A binder for this site on the DeoR family transcriptional regulator of Neobacillus drentensis faced a problem of mixed chemistry. Aromatic and aliphatic side chains from loops and a helix lay alongside an arginine, a lysine and exposed backbone, so covering the nonpolar surface also meant accommodating its polar neighbours. Nothing here was measured: all structures were predicted, and every binding outcome was inferred from them.

Target sequence: MVGIILREERQDKIVELIKEKRNLKITEISQILNVSDMTVHRDIKPLLDEGFIMKTFGGITLVREEPGKAQNINECNMCHCQINPRFAFKLILKEDKIEDTCCAHCGIIRHFQLGEKVVQSLSYDFLIGTTVSSYLAWFVFDSSIKVGCCMPQILTFGNKEYADKFVQAFGGEVLDFQETLDKICNKQVRGKR

Starting minibinder: PSLHERAAERFMRVLDRRDLRGAERMIVELRREYPDDERLQMMADLLEIFARRLREERRAANQ

Predicted complex (target, then binder):
Amino acid sequence: MVGIILREERQDKIVELIKEKRNLKITEISQILNVSDMTVHRDIKPLLDEGFIMKTFGGITLVREEPGKAQNINECNMCHCQINPRFAFKLILKEDKIEDTCCAHCGIIRHFQLGEKVVQSLSYDFLIGTTVSSYLAWFVFDSSIKVGCCMPQILTFGNKEYADKFVQAFGGEVLDFQETLDKICNKQVRGKR
Amino acid sequence: PSLHERAAERFMRVLDRRDLRGAERMIVELRREYPDDERLQMMADLLEIFARRLREERRAANQ
């Protein structure tokens, strides 16, 4: 009985902490709760699985605050479309501030706009669903697959070989972060000129 | 490797080999075994598009 009570209490405390701080390291959670990092990883797994939180490098970040109120925070900061959590691109800013965008298209532009304010930005791999840092990601630019509202569509991959094979099957280009930004901005700059 | 990682490996092998029968089998398995897994259903949808294009290519090559 004691172990069951402690686990539920730990999970409730993790929920309270991440709602307040929005971004936490695993080591911070383990220190606050006085448990091992392994215990923290087990305790957060259900929260990861339901999409309440997302893994970052070294920790977790809040994805949605509560099911009943998620709609107000589920809009893209750039285009205001409804965010599908599977395709969301998240920006973690200085002072643990967070912005959400609907996809890599809006996310990369917003990252550029915010500049040095961005501590990290990340999304999910399109096929596998694991977290990918934007600077390590491979973006499939303008394939024939349409999954969101932004044009051109940009799909995030953690593995270049997979991105290359995807493009062979469905078209588009495989670009890194800077190449993607340049291509989006060149198109937008051309339209303004 | 996770379920999604294993599925992605198989998915990529089907694309790389242009394996129409493999695509068709995988679609059936994903629809039957994981009807509520949104990522696996998306993989099945992509495989249906790919399989249709392969059938069209092979039909055109036989004409």
């Amino acid at each position: 009985m004691v172990g069951i009570i402690l686990r539920e209490e730990r999970q409730d405390k993790i929920v309270e902490l991440i709602k307040e701080k929005r971004n936490l390291k695993i080591t911070e959670i383990s220190q606050i709760l006085n448990v091992s990092d392994m215990t923290v990883h087990r305790d957060i797994k259900p929260l990861l699985d339901e999409g309440f939180i997302m893994k970052t490098f070294g920790g977790i970040t809040l994805v949605r605050e509560e099911p009943g109120k998620a709609q107000n925070i589920n809009e893209c900061n750039m285009c205001h479309c409804q965010i599908n959590p599977r395709f969301a691109f998240k920006l973690i800013l200085k002072e643990d501030k967070i912005e959400d965008t609907c996809c890599a298209h809006c996310g990369i532009i917003r990252h550029f706009q915010l500049g040095e304010k961005v501590v990290q930005s990340l999304s999910y791999d399109f096929l596998i669903g694991t977290t990918v840092s934007s600077y390590l990601a491979w973006f499939v630019f303008d394939s024939s697959i349409k999954v969101g509202c932004c044009m051109p569509q940009i799909l995030t991959f953690g593995n270049k070989e997979y991105a290359d094979k995807f493009v062979q099957a469905f078209g588009g280009e495989v670009l890194d972060f800077q190449e993607t930004l340049d291509k989006i901005c060149n198109k937008q700059v051309r339209g303004k000129r | 490797p996770s379920l999604h990682e294993r599925a992605a490996e198989r998915f990529m092998r089907v694309l790389d080999r242009r394996d129409l029968r493999g695509a068709e089998r995988m679609i059936v398995e994903l629809r039957r075994e994981y009807p509520d897994d949104e990522r696996l259903q998306m993989m099945a949808d992509l495989l249906e598009i790919f399989a249709r294009r392969l059938r069209e290519e092979r039909r055109a090559a036989n004409q």

The binder had 63 residues, so all higher residue numbers below belong to the target. It engaged the site through its first and third helices, and each mutant was made from, and compared with, the running best.

The first mutant combined A8F and L46F, replacing an alanine that rested on target I128 and a leucine that met I145. Predicted affinity fell sharply. No reliable pose emerged; the two rings may have been too bulky, although neither was tested alone.

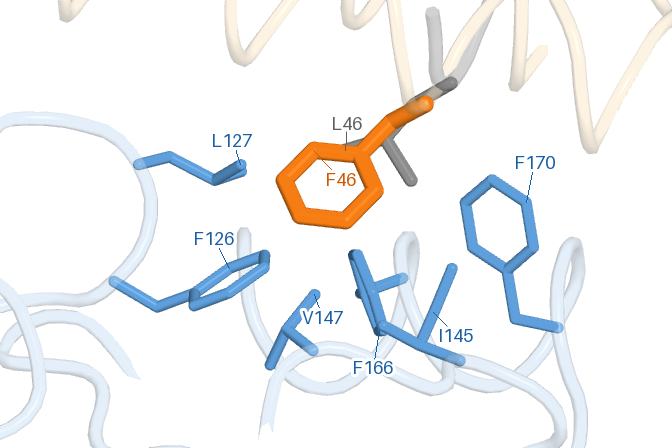
L46F near target F126, L127, I145, V147, F166 and F170, with the old side chain gray, the new one orange and target residues blue. Here and below, any dashes link polar atoms that lie close in one sampled model; only those that persist from model to model count as bonds in the text.

F11R and L15F altered the first helix, where F11 touched target L127 and L15 lay against A169 and F170. This mutant was a far poorer predicted binder. It could not be placed with confidence, perhaps because a charge entered a nonpolar patch or the larger ring crowded the target helix.

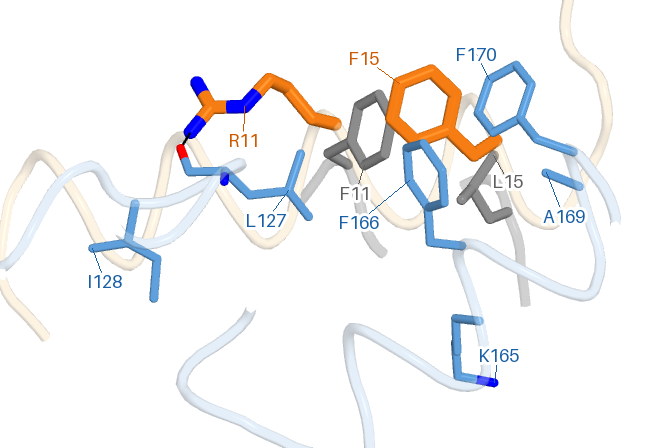
F11R and L15F beside target L127, F166, A169 and F170.

A8S changed the alanine on target I128, while E38L removed a glutamate that formed a salt bridge with R86. Predicted binding was greatly reduced. The pose was again uncertain, leaving both a buried hydroxyl and the missing charge as possible causes.

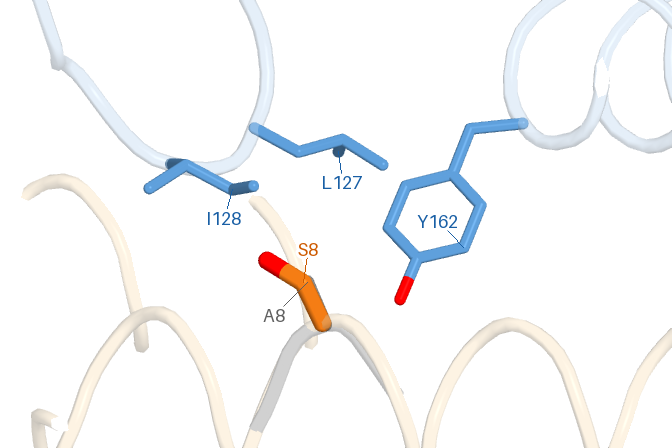
A8S, laid onto the earlier design's pose, near target L127, I128 and Y162.

In the third helix, I49H replaced an isoleucine against target F170, and R53Q an arginine that hydrogen-bonded to S144 and the backbone of A169. Predicted affinity rose, and this mutant became the running best. H49 still met F170, while Q53 kept only the backbone bond. Binder R39 gained target L127 as M42 lost it, and L46 reached F126. The helix may have settled more comfortably, but neither edit could be credited separately.

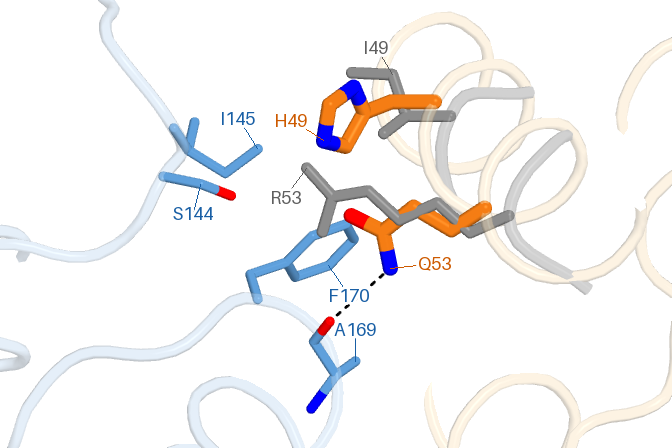
I49H and R53Q with target S144, I145, A169 and F170.

Next came E9L, at a glutamate that grazed target Y162, and F11Y, at the ring on L127. The pair was computed to be strongly unfavorable. Both new residues kept those contacts, but binder L15 lost F170, and R39 exchanged L127 for a bond to the backbone of R86. The tyrosine hydroxyl possibly disturbed the nonpolar packing around it.

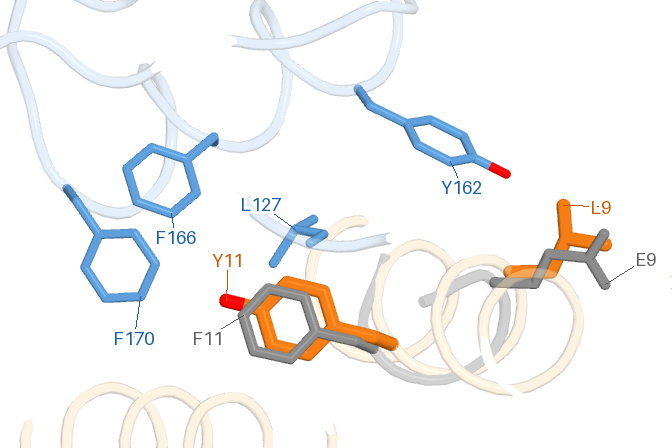
E9L and F11Y near target L127, Y162, F166 and F170.

E5F and E38D replaced two glutamates, one lying on target I128 and the other paired with R86. Predicted binding was essentially unchanged, and neither edit was kept. F5 only brushed I128, while D38 stayed against R86 with a backbone hydrogen bond in place of the salt bridge, suggesting that the ion pair was replaceable.

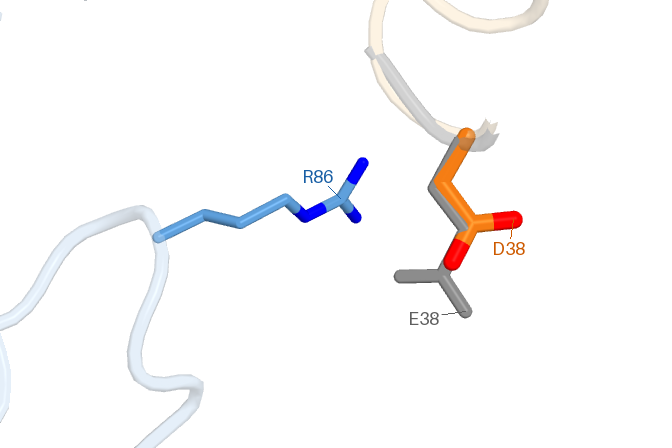
E38D beside target R86.

A8I enlarged the alanine on target I128, and E9K reversed a charge at the fringe of Y162. The result was expected to be a much weaker binder. I8 reached both I128 and Y162, whereas K9 had no lasting partner. Although the third helix made some new contacts, binder H4 and E5 left I128, and E38 no longer lay against R86. The branched side chain may have propped the start of the first helix away from the target.

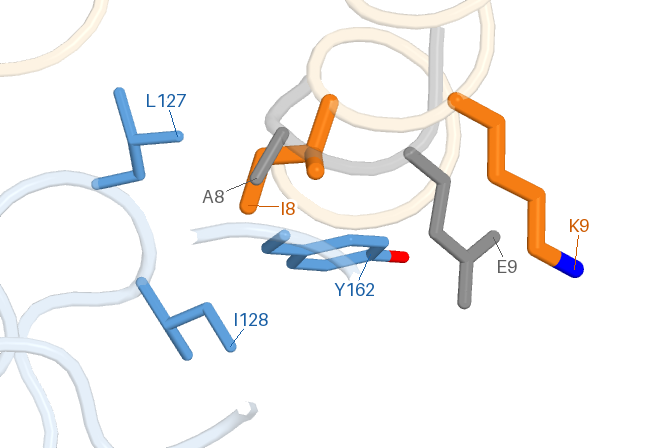
A8I and E9K with target L127, I128 and Y162.

R39F removed an arginine that bonded to the backbone of target D125 and F126 and ran along L127 to G129; L46Y replaced the leucine on F126 and I145. Predicted affinity fell steeply. F39 met R86 and L127 without hydrogen bonds, Y46 extended to V147, and binder M42 lost F126. As with L46F, an aromatic ring at position 46 may have been too large.

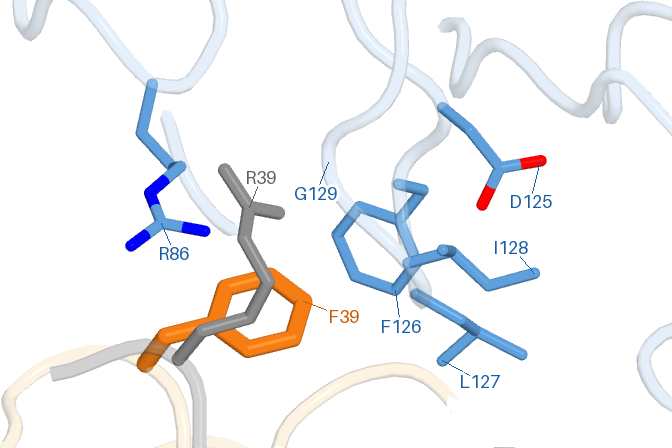
R39F among target R86, D125, F126, L127, I128 and G129.

M12I and L46I introduced isoleucines for a methionine against target Y162 and K165 and the leucine against F126 and I145. Predicted binding was improved, and both edits joined I49H and R53Q in the running best. The old contacts survived, with I12 adding L127 and I46 adding F170. Binder A8 also reached L127, and F11 and L15 both gained F166. Together, these compact side chains probably let the helices sit closer to the hydrophobic surface.

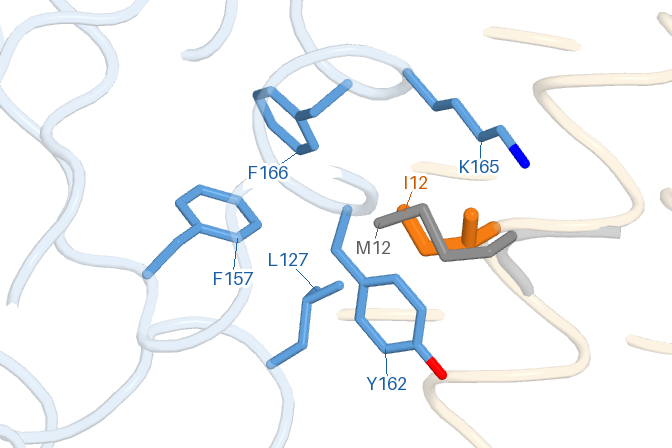
M12I near target L127, F157, Y162, K165 and F166.

R39A truncated the backbone-binding arginine, which now lay close to target R86, while M42R replaced a methionine on F87 and F126. Predicted affinity scarcely moved, so the running best stood. A39 made no persistent contact, R42 kept both aromatic partners but sat near the like charge of R86, and binder E38 lost its salt bridge. Repulsion from R86 may have been offsetting the hydrogen bonds of R39.

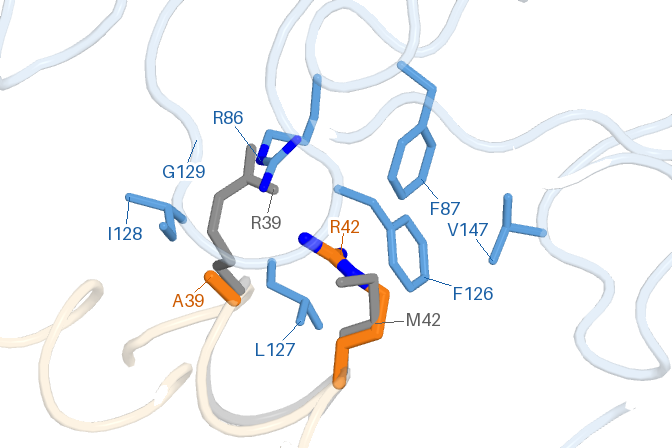
R39A and M42R with target R86, F87, F126, L127 and G129.

R39G removed the same side chain from the target backbone entirely, alongside R13A at a position with no stable contact. This mutant was about as good a predicted binder and was not retained. G39 merely skimmed R86, and the E38 salt bridge disappeared again, implying that this polar cluster contributed little overall.

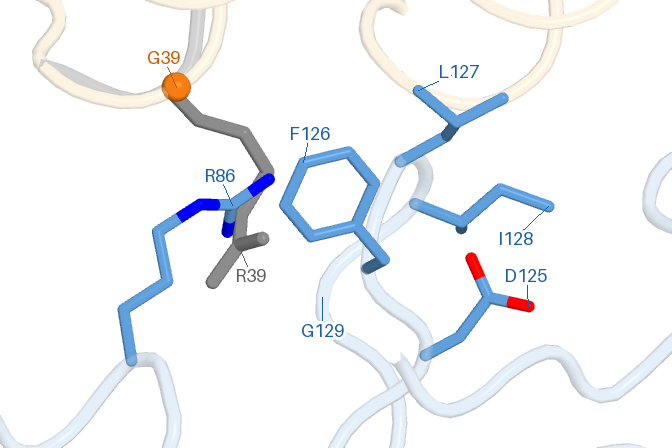
R39G near target R86 and the stretch from D125 to G129.

F11I replaced the ring on target L127 and F166, and I46W the isoleucine among F126, I145 and F170. A large fall in predicted affinity followed. I11 had no steady hold on the target, and W46 met F126 and L127 but gave up F170 and I145, the latter now touched by binder H49. A gap at one position and crowding at the other were plausible causes.

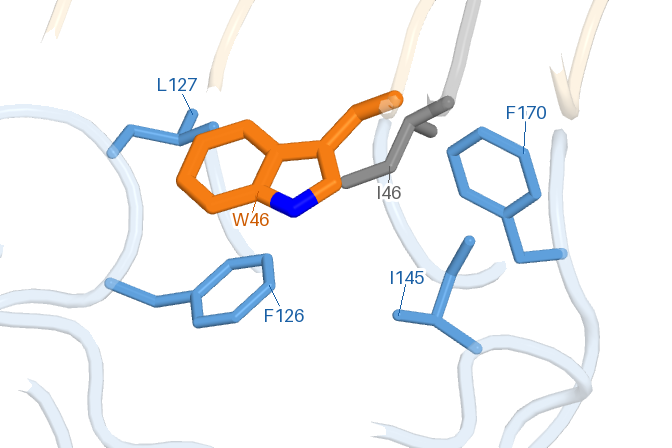
I46W among target F126, L127, I145 and F170.

E5F, at the glutamate on target I128, was then paired with L15I, at the leucine spanning F166, A169 and F170. The combination was computed to be roughly neutral and was set aside. F5 rested on I128, and I15 held A169 and F170 without F166, so a similarly sized aliphatic residue apparently sufficed.

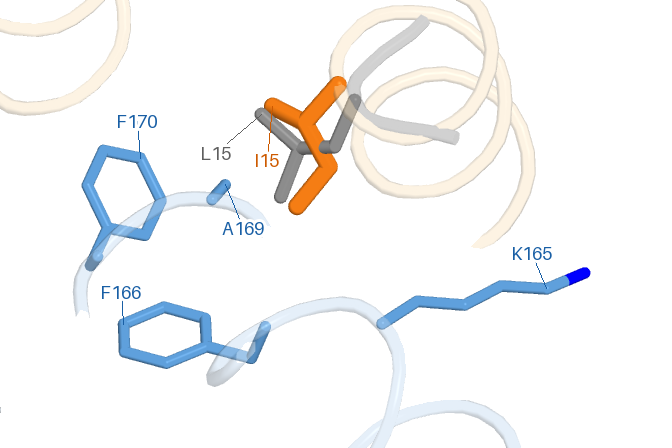
L15I beside target K165, F166, A169 and F170.

Another mutant combined R39G, at the arginine bonded to target D125 and F126, with M42L, at the methionine on F87 and F126. Predicted binding stayed about level, leaving the running best in place. G39 hardly reached R86 and binder E38 lost its pairing, but L42 retained both rings. Leucine, methionine and the stem of arginine seemed able to supply similar packing.

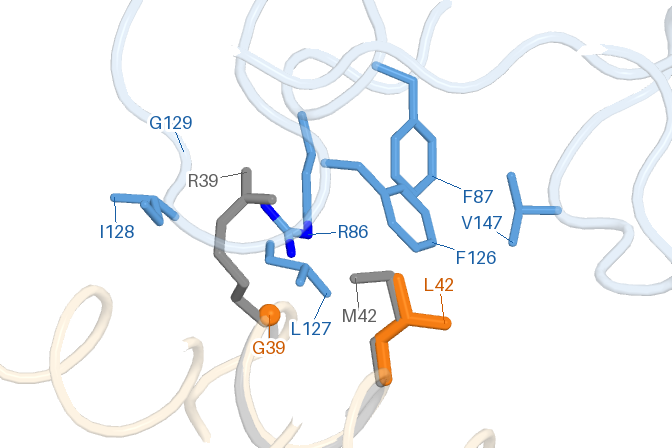
R39G and M42L near target R86, F87, F126, L127 and G129.

H4Y changed a histidine on target I128, and L15Q the leucine covering F166, A169 and F170. These edits gave a far poorer predicted binder. Neither new residue held a contact, the pose shifted, and binder E38 and R39 lost their packing against R86. Since isoleucine had been tolerated at position 15, a polar amide facing that hydrophobic patch was a likely cause, although H4Y may have contributed.

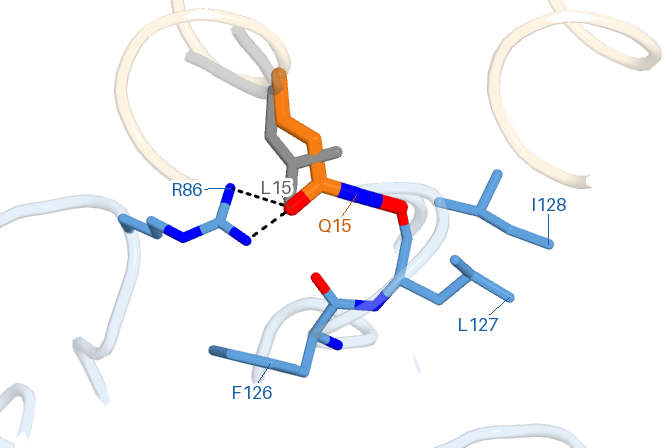
L15Q, with the old binder laid onto the new pose, and target R86, F126, L127 and I128.

R39D reversed the charge of the arginine beside target R86, and H49W enlarged the histidine on F170. There was little change in predicted affinity, and the edits were not adopted. D39 formed a salt bridge with R86 as binder E38 lost its own, while W49 added I145. One ion pair may simply have replaced another, with the extra packing bringing no evident net gain.

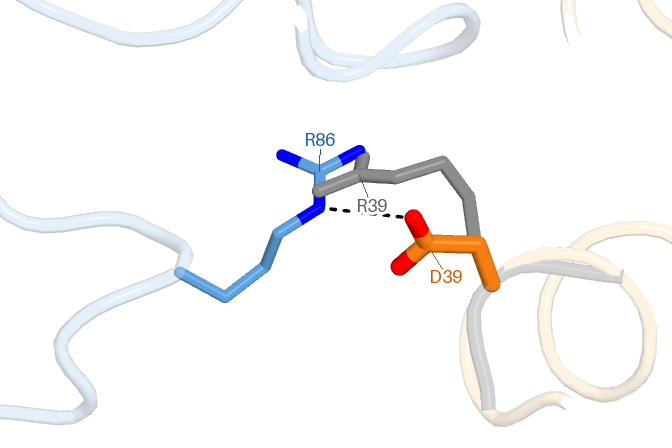
R39D beside target R86, with the old binder laid onto the new pose.

The best design overall carried M12I, L46I, I49H and R53Q. It had a confidently predicted interface and was expected to be a much stronger binder than the starting design.

Final sequence: PSLHERAAERFIRVLDRRDLRGAERMIVELRREYPDDERLQMMADILEHFARQLREERRAANQ

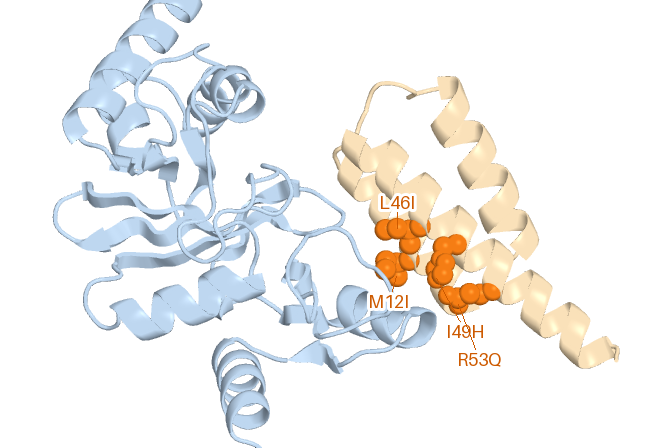
The final complex, with the target pale blue, the binder pale orange and side chains that differ from the start as orange spheres.

The predictions favored a closely fitted hydrophobic interface, with binder positions 8, 11, 12, 15 and 46 covering target F126, L127, I128, I145, F166 and F170. The preferred side chains were alanine at 8, phenylalanine at 11, isoleucine at 12 and 46, and leucine or isoleucine at 15, supported by H49 and Q53 near F170 and A169. Binder M43, F50 and the salt bridge from D16 to target K165 persisted but were never tested. Positions 5, 38, 39 and 42 accepted several substitutions, and rearranging charges around target R86 brought no predicted benefit. Because edits came in pairs, individual preferences remained inferences, but the predictions favored avoiding aromatic rings at 46, larger or polar residues at 8, replacement of the phenylalanine at 11, and polar or aromatic side chains at 15.